# Tuning a nanobody against a DtxR-type helix-turn-helix protein

The surface this nanobody covers is mostly helical, with short loops that place charged and polar side chains beside aromatic and aliphatic ones. It belongs to an HTH DtxR-type domain-containing protein from Bacillota, of which the sequence below may be a single domain.

Target: MSESLEMYLKVIYTLTEQEERVHAIDIAKYMHISKPSVSKALAILKKEELVTSVEGRIELTTQGTKKAQQILSKYESIKEFLKQTLQLEEQDACINACRMEHIITDTCHQKIEEYLKEQKHD

Starting nanobody: EVKLVESGGGLVQPGGSLRLSCAASGSTKIPYVFGWYRQTPGKQRDLVADIGIYGFTNYGDSVKGRFTISRDNTKNTVYLQMNSLKPEDTAVYYCYGWYLSSGDYWGQGTQVTVSS

Here is the predicted structure of the unmutated complex.
């Protein structure tokens, strides 16, 4: 799955977690992109069985939800790691975590999580 | 009801810096999109910058590289660091919060004036 499609899953998860009615226009507004671009991405995600829609309302499938949760978990771990180890300001940590969440290996992510767990117990 | 209160505006010389703050209250939610627009007399409000919950940012072309938006979700507050200010940055700056189904909210505005 492409980096941009993973970003769409994360955004859809963020919006649909607390809102019952999320449409393509809401995603477009959140991401500052055109509604046609969102519709194109949604078509791909539907074909991949990660997203469904009913009367325009966008929802994640079970598979889509699991994938979105994995991406968000990586994002949060990477962000916290960068803030603790490199003393990055919030915004810079967020930007880098957003970029890194799609490309780091599972081993790297696991080591990051191990580091964070050990720091909380000290 | 959501209320957005700006602070930090004022008069500054060209090349100077200002930091705007906006605190949101009146809801248990934080805005999905938090940000700043500006308006000069006779014109529509233009996006300056906004930021999503997880740090996804957008900047207006004229401020990219000079302004930095950030947010502190624990304080329900958004910040705008404005560097290298120019006379054309003179405007009323409005805080903006988008809560999706709960709607859009605007602050009352804070004046920023850049002049020698």
């Amino acid at each position: 799955m492409s980096e941009s499609l993973e970003m769409y899953l994360k955004v859809i998860y963020t919006l649909t977690e607390q809102e019952e009615r999320v449409h393509a226009i809401d995603i477009a507004k959140y991401m500052h992109i055109s509604k046609p671009s969102v519709s194109k991405a949604l078509a791909i995600l539907k074909k991949e069985e990660l997203v469904t829609s009913v009367e325009g309302r966008i929802e994640l499938t079970t598979q889509g939800t699991k994938k979105a949760q994995q991406i968000l978990s990586k994002y949060e771990s990477i962000k916290e790691f960068l803030k603790q180890t490199l003393q990055l300001e919030e915004q810079d940590a967020c930007i880098n975590a957003c970029r890194m969440e799609h490309i780091i290996t599972d081993t790297c992510h696991q080591k990051i999580e191990e580091y964070l767990k050990e720091q909380k117990h000290d | 009801e959501v209320k957005l209160v700006e602070s930090g505006g004022g008069l500054v010389q060209p090349g100077g810096s200002l930091r705007l703050s906006c605190a949101a209250s009146g809801s248990t939610k934080i805005p999905y999109v938090f940000g700043w627009y500006r308006q000069t007399p006779g014109k529509q409000r233009d996006l300056v910058a906004d930021i999503g919950i997880y740090g996804f940012t957008n900047y207006g072309d004229s401020v990219k590289g000079r302004f930095t938006i950030s947010r502190d979700n624990t304080k329900n507050t958004v910040y705008l660091q404005m560097n290298s200010l120019k006379p054309e940055d003179t405007a009323v700056y409005y805080c903006y919060g988008w809560y999706l189904s709960s709607g859009d909210y605007w602050g009352q505005g804070t004046q920023v004036t850049v002049s020698s």

All structures and binding outcomes here come from computation, not measurement. Numbering runs sequentially along each chain rather than following an antibody scheme. Each trial modifies the best design so far, called the template.

## 1. Serine 101 to glycine

If the binder takes on serine 101 to glycine, its engagement with the target is predicted to be severely impaired. This CDR3 serine hydrogen bonds to target Glu19. Glycine has no hydroxyl to offer the carboxylate and makes the loop more flexible, either of which could explain why the variant cannot be placed reliably.

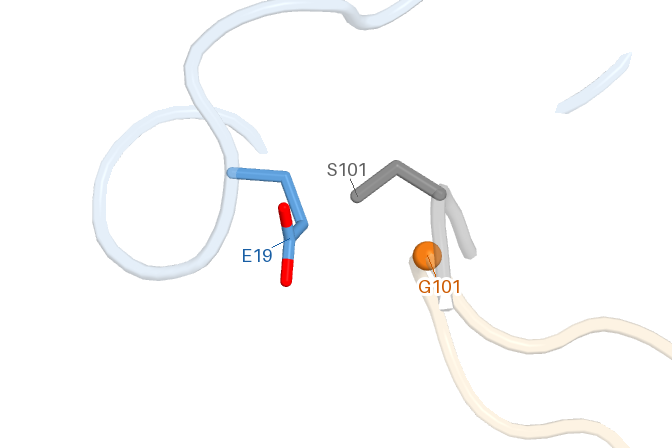
Serine 101 to glycine, with the old side chain in gray, the new residue in orange and target Glu19 in blue. Only one of the repeated predictions is pictured each time, with dashes for its possible hydrogen bonds; the description keeps to bonds found in a majority of the models.

## 2. Asparagine 58 to leucine

Asparagine 58 to leucine, placed in the template, shifts predicted binding unfavorably. The CDR2 asparagine rests against target His32, while the leucine variant has no dependable pose. A purely hydrophobic group may suit this polar neighbor less well.

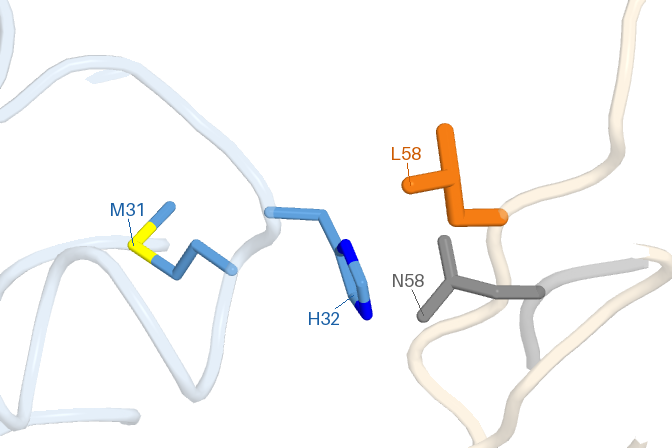
Asparagine 58 to leucine, beside target Met31 and His32.

## 3. Aspartate 50 to glycine

Under aspartate 50 to glycine, modelled binding is far worse. The CDR2 aspartate both touches and hydrogen bonds to target His32. Removing its side chain probably removes an anchor, and no convincing complex emerges.

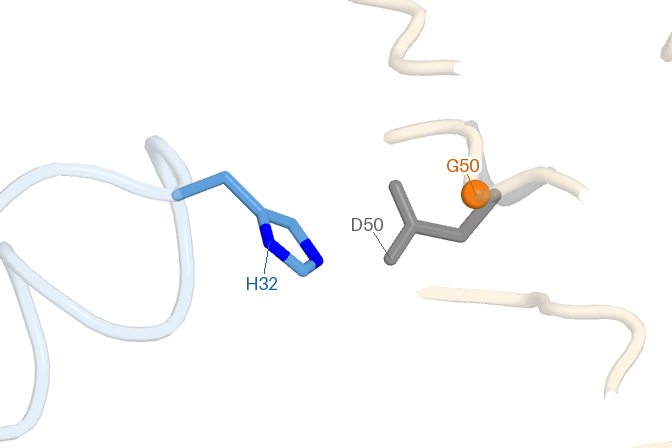
Aspartate 50 to glycine near target His32, with the variant overlaid on the template's pose.

## 4. Asparagine 58 to glutamine

After asparagine 58 to glutamine, predicted affinity is about the same. Glutamine lies against target His32 just as asparagine does. Set beside the leucine result, this suggests that polarity matters more here than exact length. The template keeps asparagine.

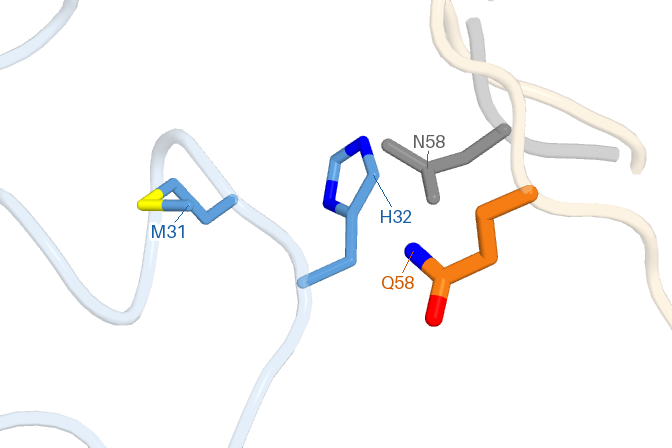
Asparagine 58 to glutamine, beside target Met31 and His32.

## 5. Changes at 50, 59, 96 and 104

Assuming the binder acquires aspartate 50 to tyrosine, tyrosine 59 to arginine, tyrosine 96 to histidine and aspartate 104 to serine, the complex is expected to be much less stable. In the template, binder Asp50 holds target His32, while CDR3 grips target Lys29 through a hydrogen bond from Tyr96 and a salt bridge from Asp104. Binder Tyr59 makes no steady contact. Losing two carboxylates plausibly hurts, but the variant's placement is uncertain and no single change can be blamed.

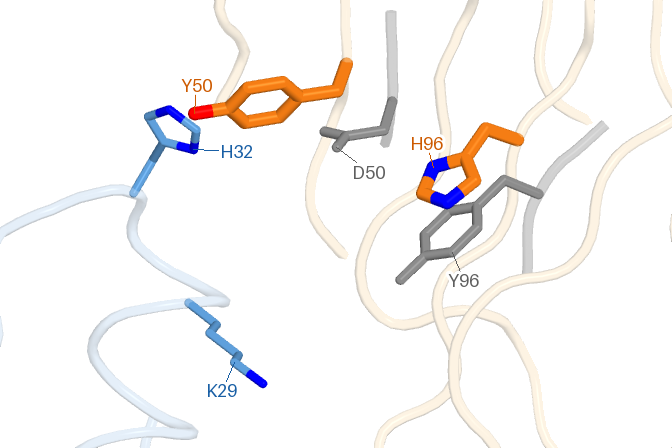
Aspartate 50 to tyrosine and tyrosine 96 to histidine, with target Lys29 and His32.

## 6. Leucine 100 to tryptophan

The prediction for leucine 100 to tryptophan is a much worse binder. This CDR3 leucine sits against target Leu15, Glu19 and Asp26. The indole may be too large for that space, though there is no trustworthy pose to confirm a clash.

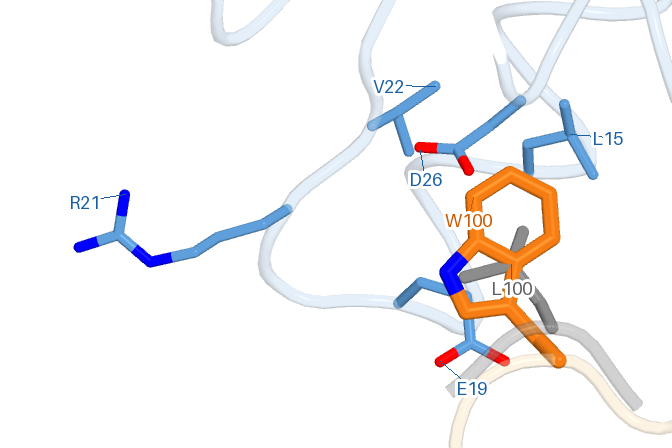
Leucine 100 to tryptophan, among target Leu15, Glu19, Arg21, Val22 and Asp26.

## 7. Changes at 52, 59, 96 and 104

If the binder takes on glycine 52 to aspartate, tyrosine 59 to histidine, tyrosine 96 to phenylalanine and aspartate 104 to glutamate, its computed engagement falls sharply. Gly52 in CDR2 only grazes target Tyr30, where a charged side chain may be hard to accommodate. Phenylalanine lacks the hydroxyl that can bond to target Lys29, and glutamate lengthens that lysine's salt-bridge partner. With no settled pose, any of these could contribute.

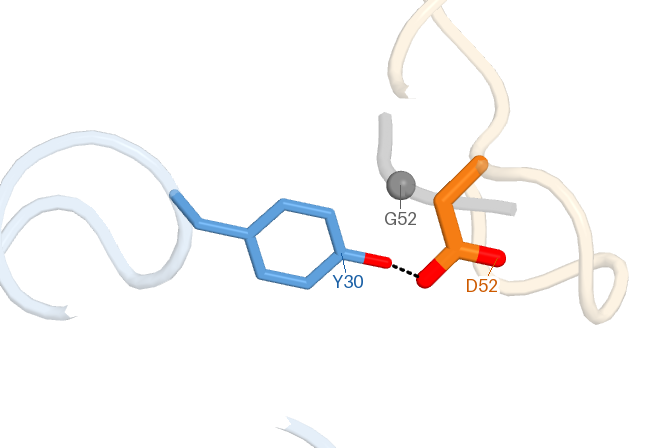
Glycine 52 to aspartate, beside target Tyr30.

## 8. Changes at 29, 52, 53 and 56

Lysine 29 to histidine, glycine 52 to leucine, isoleucine 53 to phenylalanine and phenylalanine 56 to isoleucine together shift predicted binding very unfavorably. The binder's own Lys29, in CDR1, forms a salt bridge with target Glu19 that a mostly neutral histidine would struggle to keep. In CDR2, Gly52 and Ile53 brush target Tyr30, Ile53 also brushes target Thr14, and Phe56 leans on target Met31. Lost charge and rearranged bulk are both possible reasons that no clear binding mode appears.

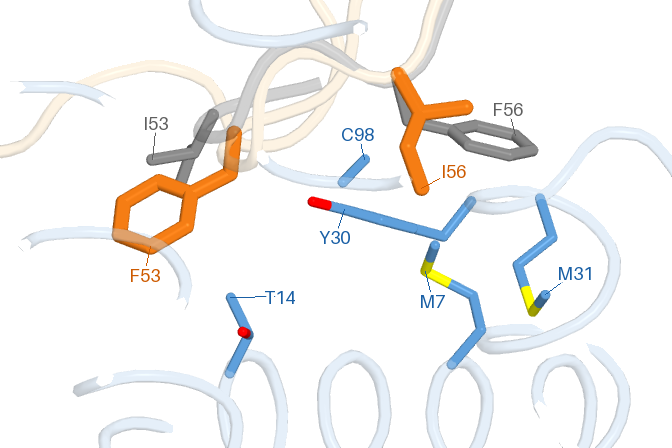
Isoleucine 53 to phenylalanine and phenylalanine 56 to isoleucine, overlaid on the template's pose, with target Met7, Thr14, Tyr30, Met31 and Cys98.

## 9. Tyrosine 32 to serine

Under tyrosine 32 to serine, modelled binding is worse. The CDR1 tyrosine spreads across target Thr14, Leu15, Glu19 and Tyr30 and hydrogen bonds to that glutamate. Serine is probably too short to replace those interactions, and the variant docks ambiguously.

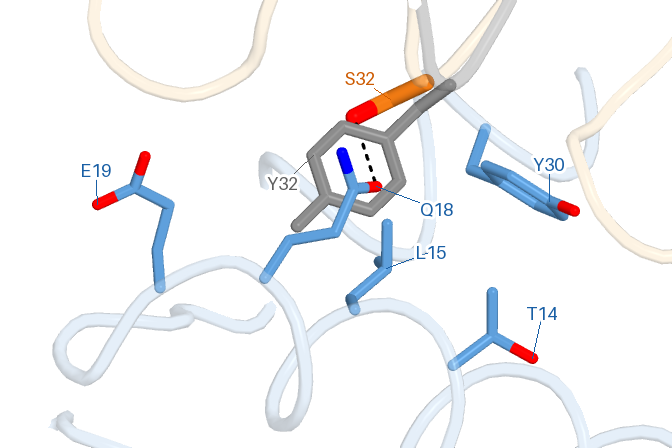
Tyrosine 32 to serine, with target Thr14, Leu15, Gln18, Glu19 and Tyr30.

## 10. Changes at 32, 33, 56 and 58

After tyrosine 32 to asparagine, valine 33 to leucine, phenylalanine 56 to glutamine and asparagine 58 to lysine, predicted affinity is higher. In CDR1, Asn32 still meets target Leu15 and Tyr30, and trades contact with target Thr14 and Glu19 for a hydrogen bond to target Gln18. Binder Leu33 keeps valine's contact with target Tyr30 and also reaches target Lys29.

In CDR2, Gln56 gives up the packing against target Met31 and only skims target Val11 and Tyr30, while Lys58 stays on target His32. The new hydrogen bond and leucine's longer reach may account for the gain, but neither is tested alone. All four changes enter the template.

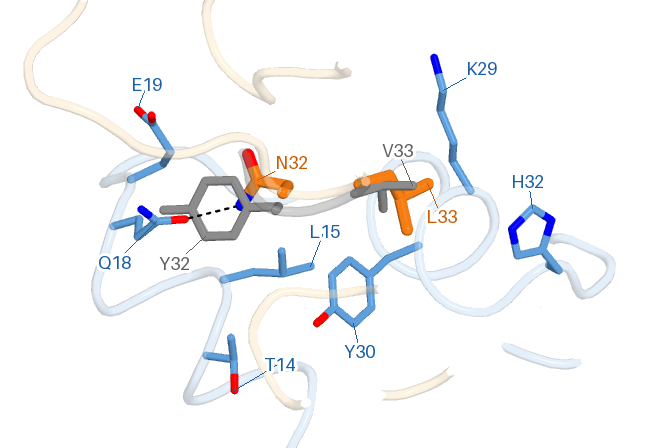
Tyrosine 32 to asparagine and valine 33 to leucine, with target Thr14, Leu15, Gln18, Glu19, Lys29, Tyr30 and His32.

## 11. Leucine 33 to phenylalanine

Assuming the binder acquires leucine 33 to phenylalanine, the complex is expected to be far less stable. Leucine fits against target Lys29 and Tyr30, whereas the variant finds no reliable fit. The site seems to accept a branched aliphatic group more readily than a broad, rigid ring.

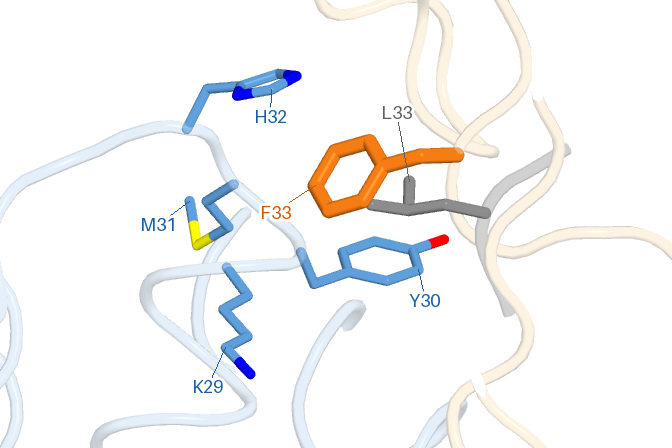
Leucine 33 to phenylalanine, beside target Lys29, Tyr30, Met31 and His32.

## 12. Changes at 29, 33, 54 and 98

For lysine 29 to asparagine, leucine 33 to tyrosine, tyrosine 54 to glutamate and tryptophan 98 to tyrosine, the forecast is a much poorer binder. Tyr54 in CDR2 lies against target Lys10, Leu72 and Tyr75, with a backbone hydrogen bond to the last. Trp98 in CDR3 covers target Asp26, Lys29 and Tyr30. The changes replace both aromatics, remove the charge that pairs with target Glu19 and again put a ring at binder position 33. The pose is unresolved and the effects cannot be separated.

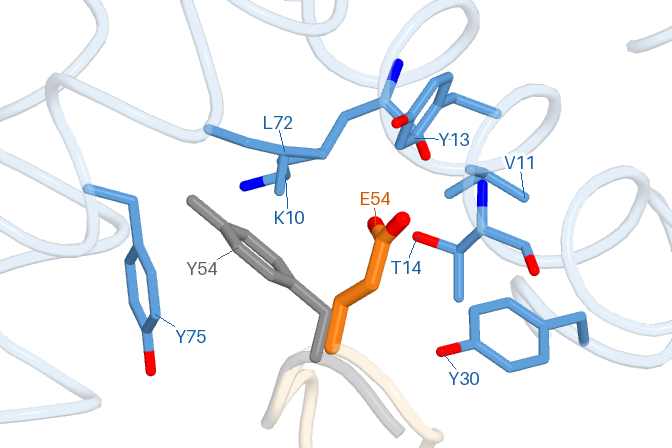
Tyrosine 54 to glutamate, overlaid on the template's pose, with target Lys10, Val11, Tyr13, Thr14, Tyr30, Leu72 and Tyr75.

## 13. Changes at 58, 96, 100 and 101

If the binder takes on lysine 58 to arginine, tyrosine 96 to leucine, leucine 100 to phenylalanine and serine 101 to isoleucine, predicted engagement is greatly impaired. In this template, Lys58 touches target His32 and Tyr96 only just reaches target Lys29. The variant yields no credible pose, but earlier single changes cast suspicion on the ring at binder position 100 and on losing the Ser101 hydroxyl beside target Glu19.

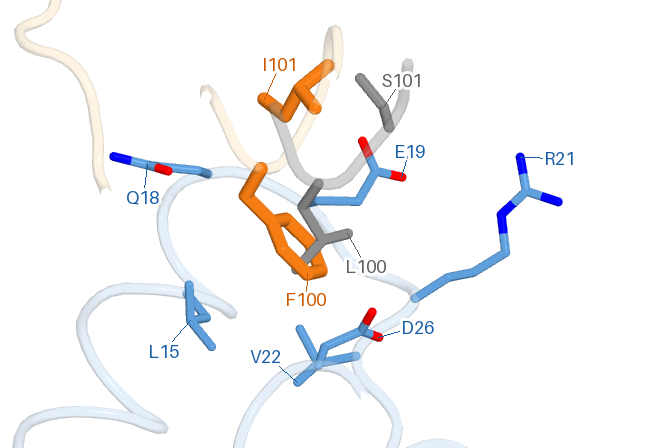
Leucine 100 to phenylalanine and serine 101 to isoleucine, with target Leu15, Gln18, Glu19, Arg21, Val22 and Asp26.

## 14. Aspartate 50 to asparagine

Aspartate 50 to asparagine, placed in the template, shifts computed binding steeply downward. The amide is nearly the same size and can still hydrogen bond, yet the binder no longer settles clearly against target His32. Together with the glycine result, this suggests that the carboxylate itself matters, perhaps as a stronger acceptor for the histidine.

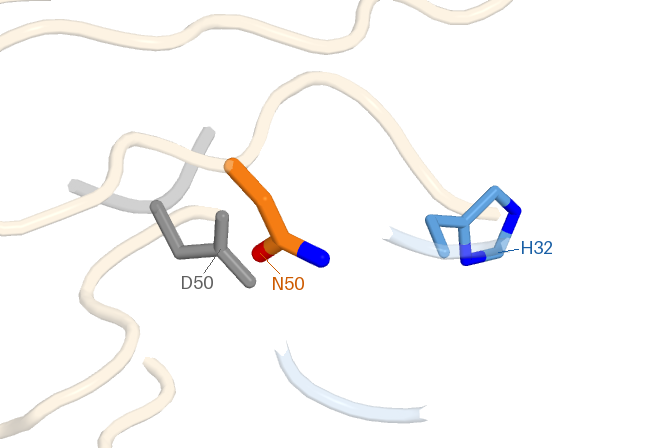
Aspartate 50 to asparagine, beside target His32.

## 15. Leucine 100 to valine

Under leucine 100 to valine, modelled binding is better. Valine lets go of target Leu15 but stays against target Glu19 and Asp26, and binder Tyr96 regains its hydrogen bond to target Lys29. A smaller side chain may let CDR3 seat more comfortably, consistent with the poor showing of both aromatic variants. Valine joins the template.

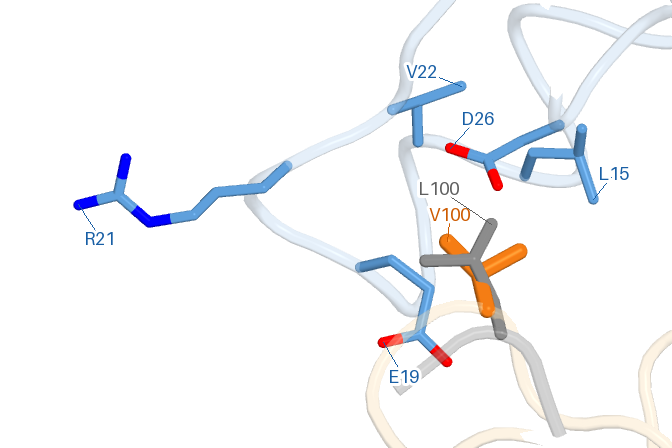
Leucine 100 to valine, among target Leu15, Glu19, Arg21, Val22 and Asp26.

## 16. Tyrosine 99 to leucine

After tyrosine 99 to leucine, predicted affinity is higher. The CDR3 tyrosine hardly meets target Glu19, whereas leucine packs against it. In CDR1, Lys29 picks up contact with target Gln18, and Asn32 now hydrogen bonds to both target Gln18 and Glu19. Binder Asp50 loses its packing against target His32, and binder Tyr96 its bond to target Lys29. A closer fit around the glutamate apparently outweighs those losses, and leucine is carried forward.

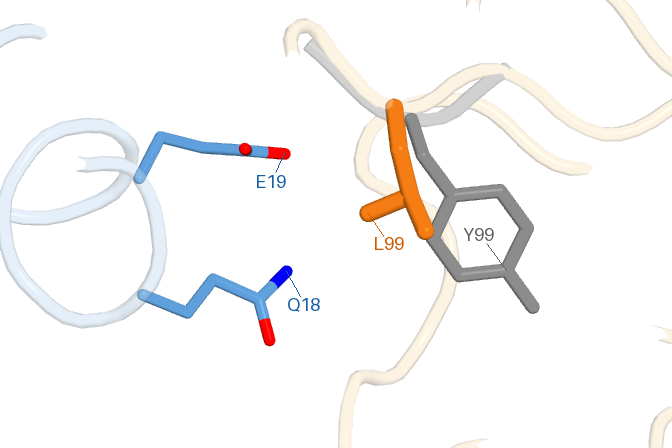
Tyrosine 99 to leucine, beside target Gln18 and Glu19.

## 17. Isoleucine 51 to threonine

Assuming the binder acquires isoleucine 51 to threonine, the complex is expected to be about as stable as before. Neither residue at this CDR2 position makes a lasting target contact. Binder Asp50 recovers its packing against target His32 without evident benefit, so the template keeps isoleucine.

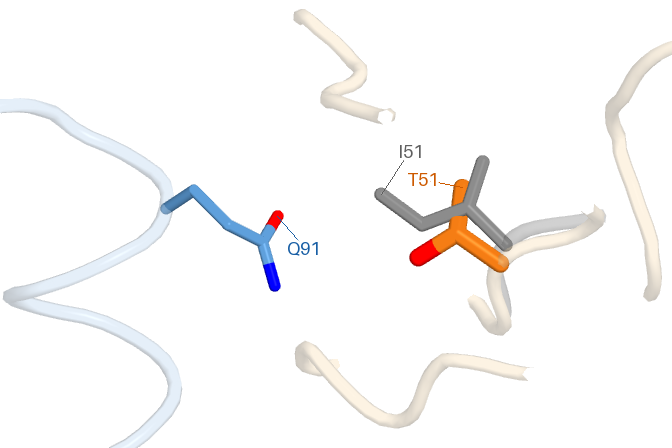
Isoleucine 51 to threonine, with target Gln91.

## The resulting design

The best design comes from trial 16 and is predicted to bind far better than the start, with a confidently modelled interface. Its new residues are Asn32, Leu33, Gln56, Lys58, Leu99 and Val100.

Final nanobody: EVKLVESGGGLVQPGGSLRLSCAASGSTKIPNLFGWYRQTPGKQRDLVADIGIYGQTKYGDSVKGRFTISRDNTKNTVYLQMNSLKPEDTAVYYCYGWLVSSGDYWGQGTQVTVSS

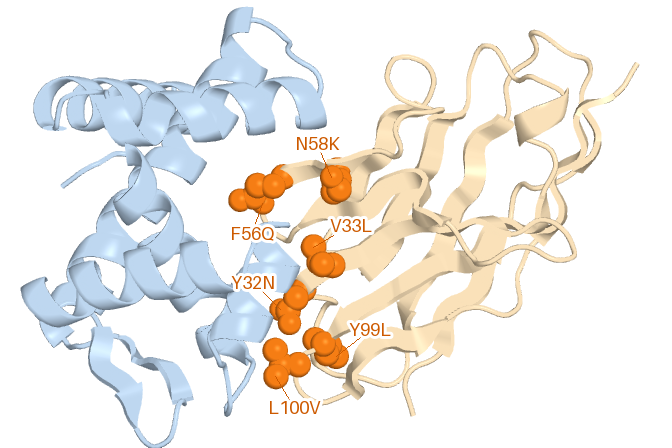
The whole final complex, with the target pale blue, the binder pale orange and side chains that differ from the start as orange spheres.

## What this target wants from a binder

The predictions favor surrounding target Gln18 and Glu19 with a positive charge and hydrogen-bond donors, here binder Lys29, Asn32 and Ser101, backed by compact aliphatic residues at 99 and 100. Along target Asp26, Lys29 and Tyr30, the favored design uses Leu33 and Trp98 for packing and Asp104 for a salt bridge, while its Tyr54 covers target Lys10, Thr14, Leu72 and Tyr75. Binder positions 29, 54, 98 and 104 are changed only in groups, so their exact requirements are less certain.

At target His32, the predictions favor aspartate at binder position 50 and a polar side chain at 58. They argue against aromatic rings at binder positions 33 and 100, leucine at 58, serine at 32, glycine at 101, and giving up the carboxylate at 50, even for an amide.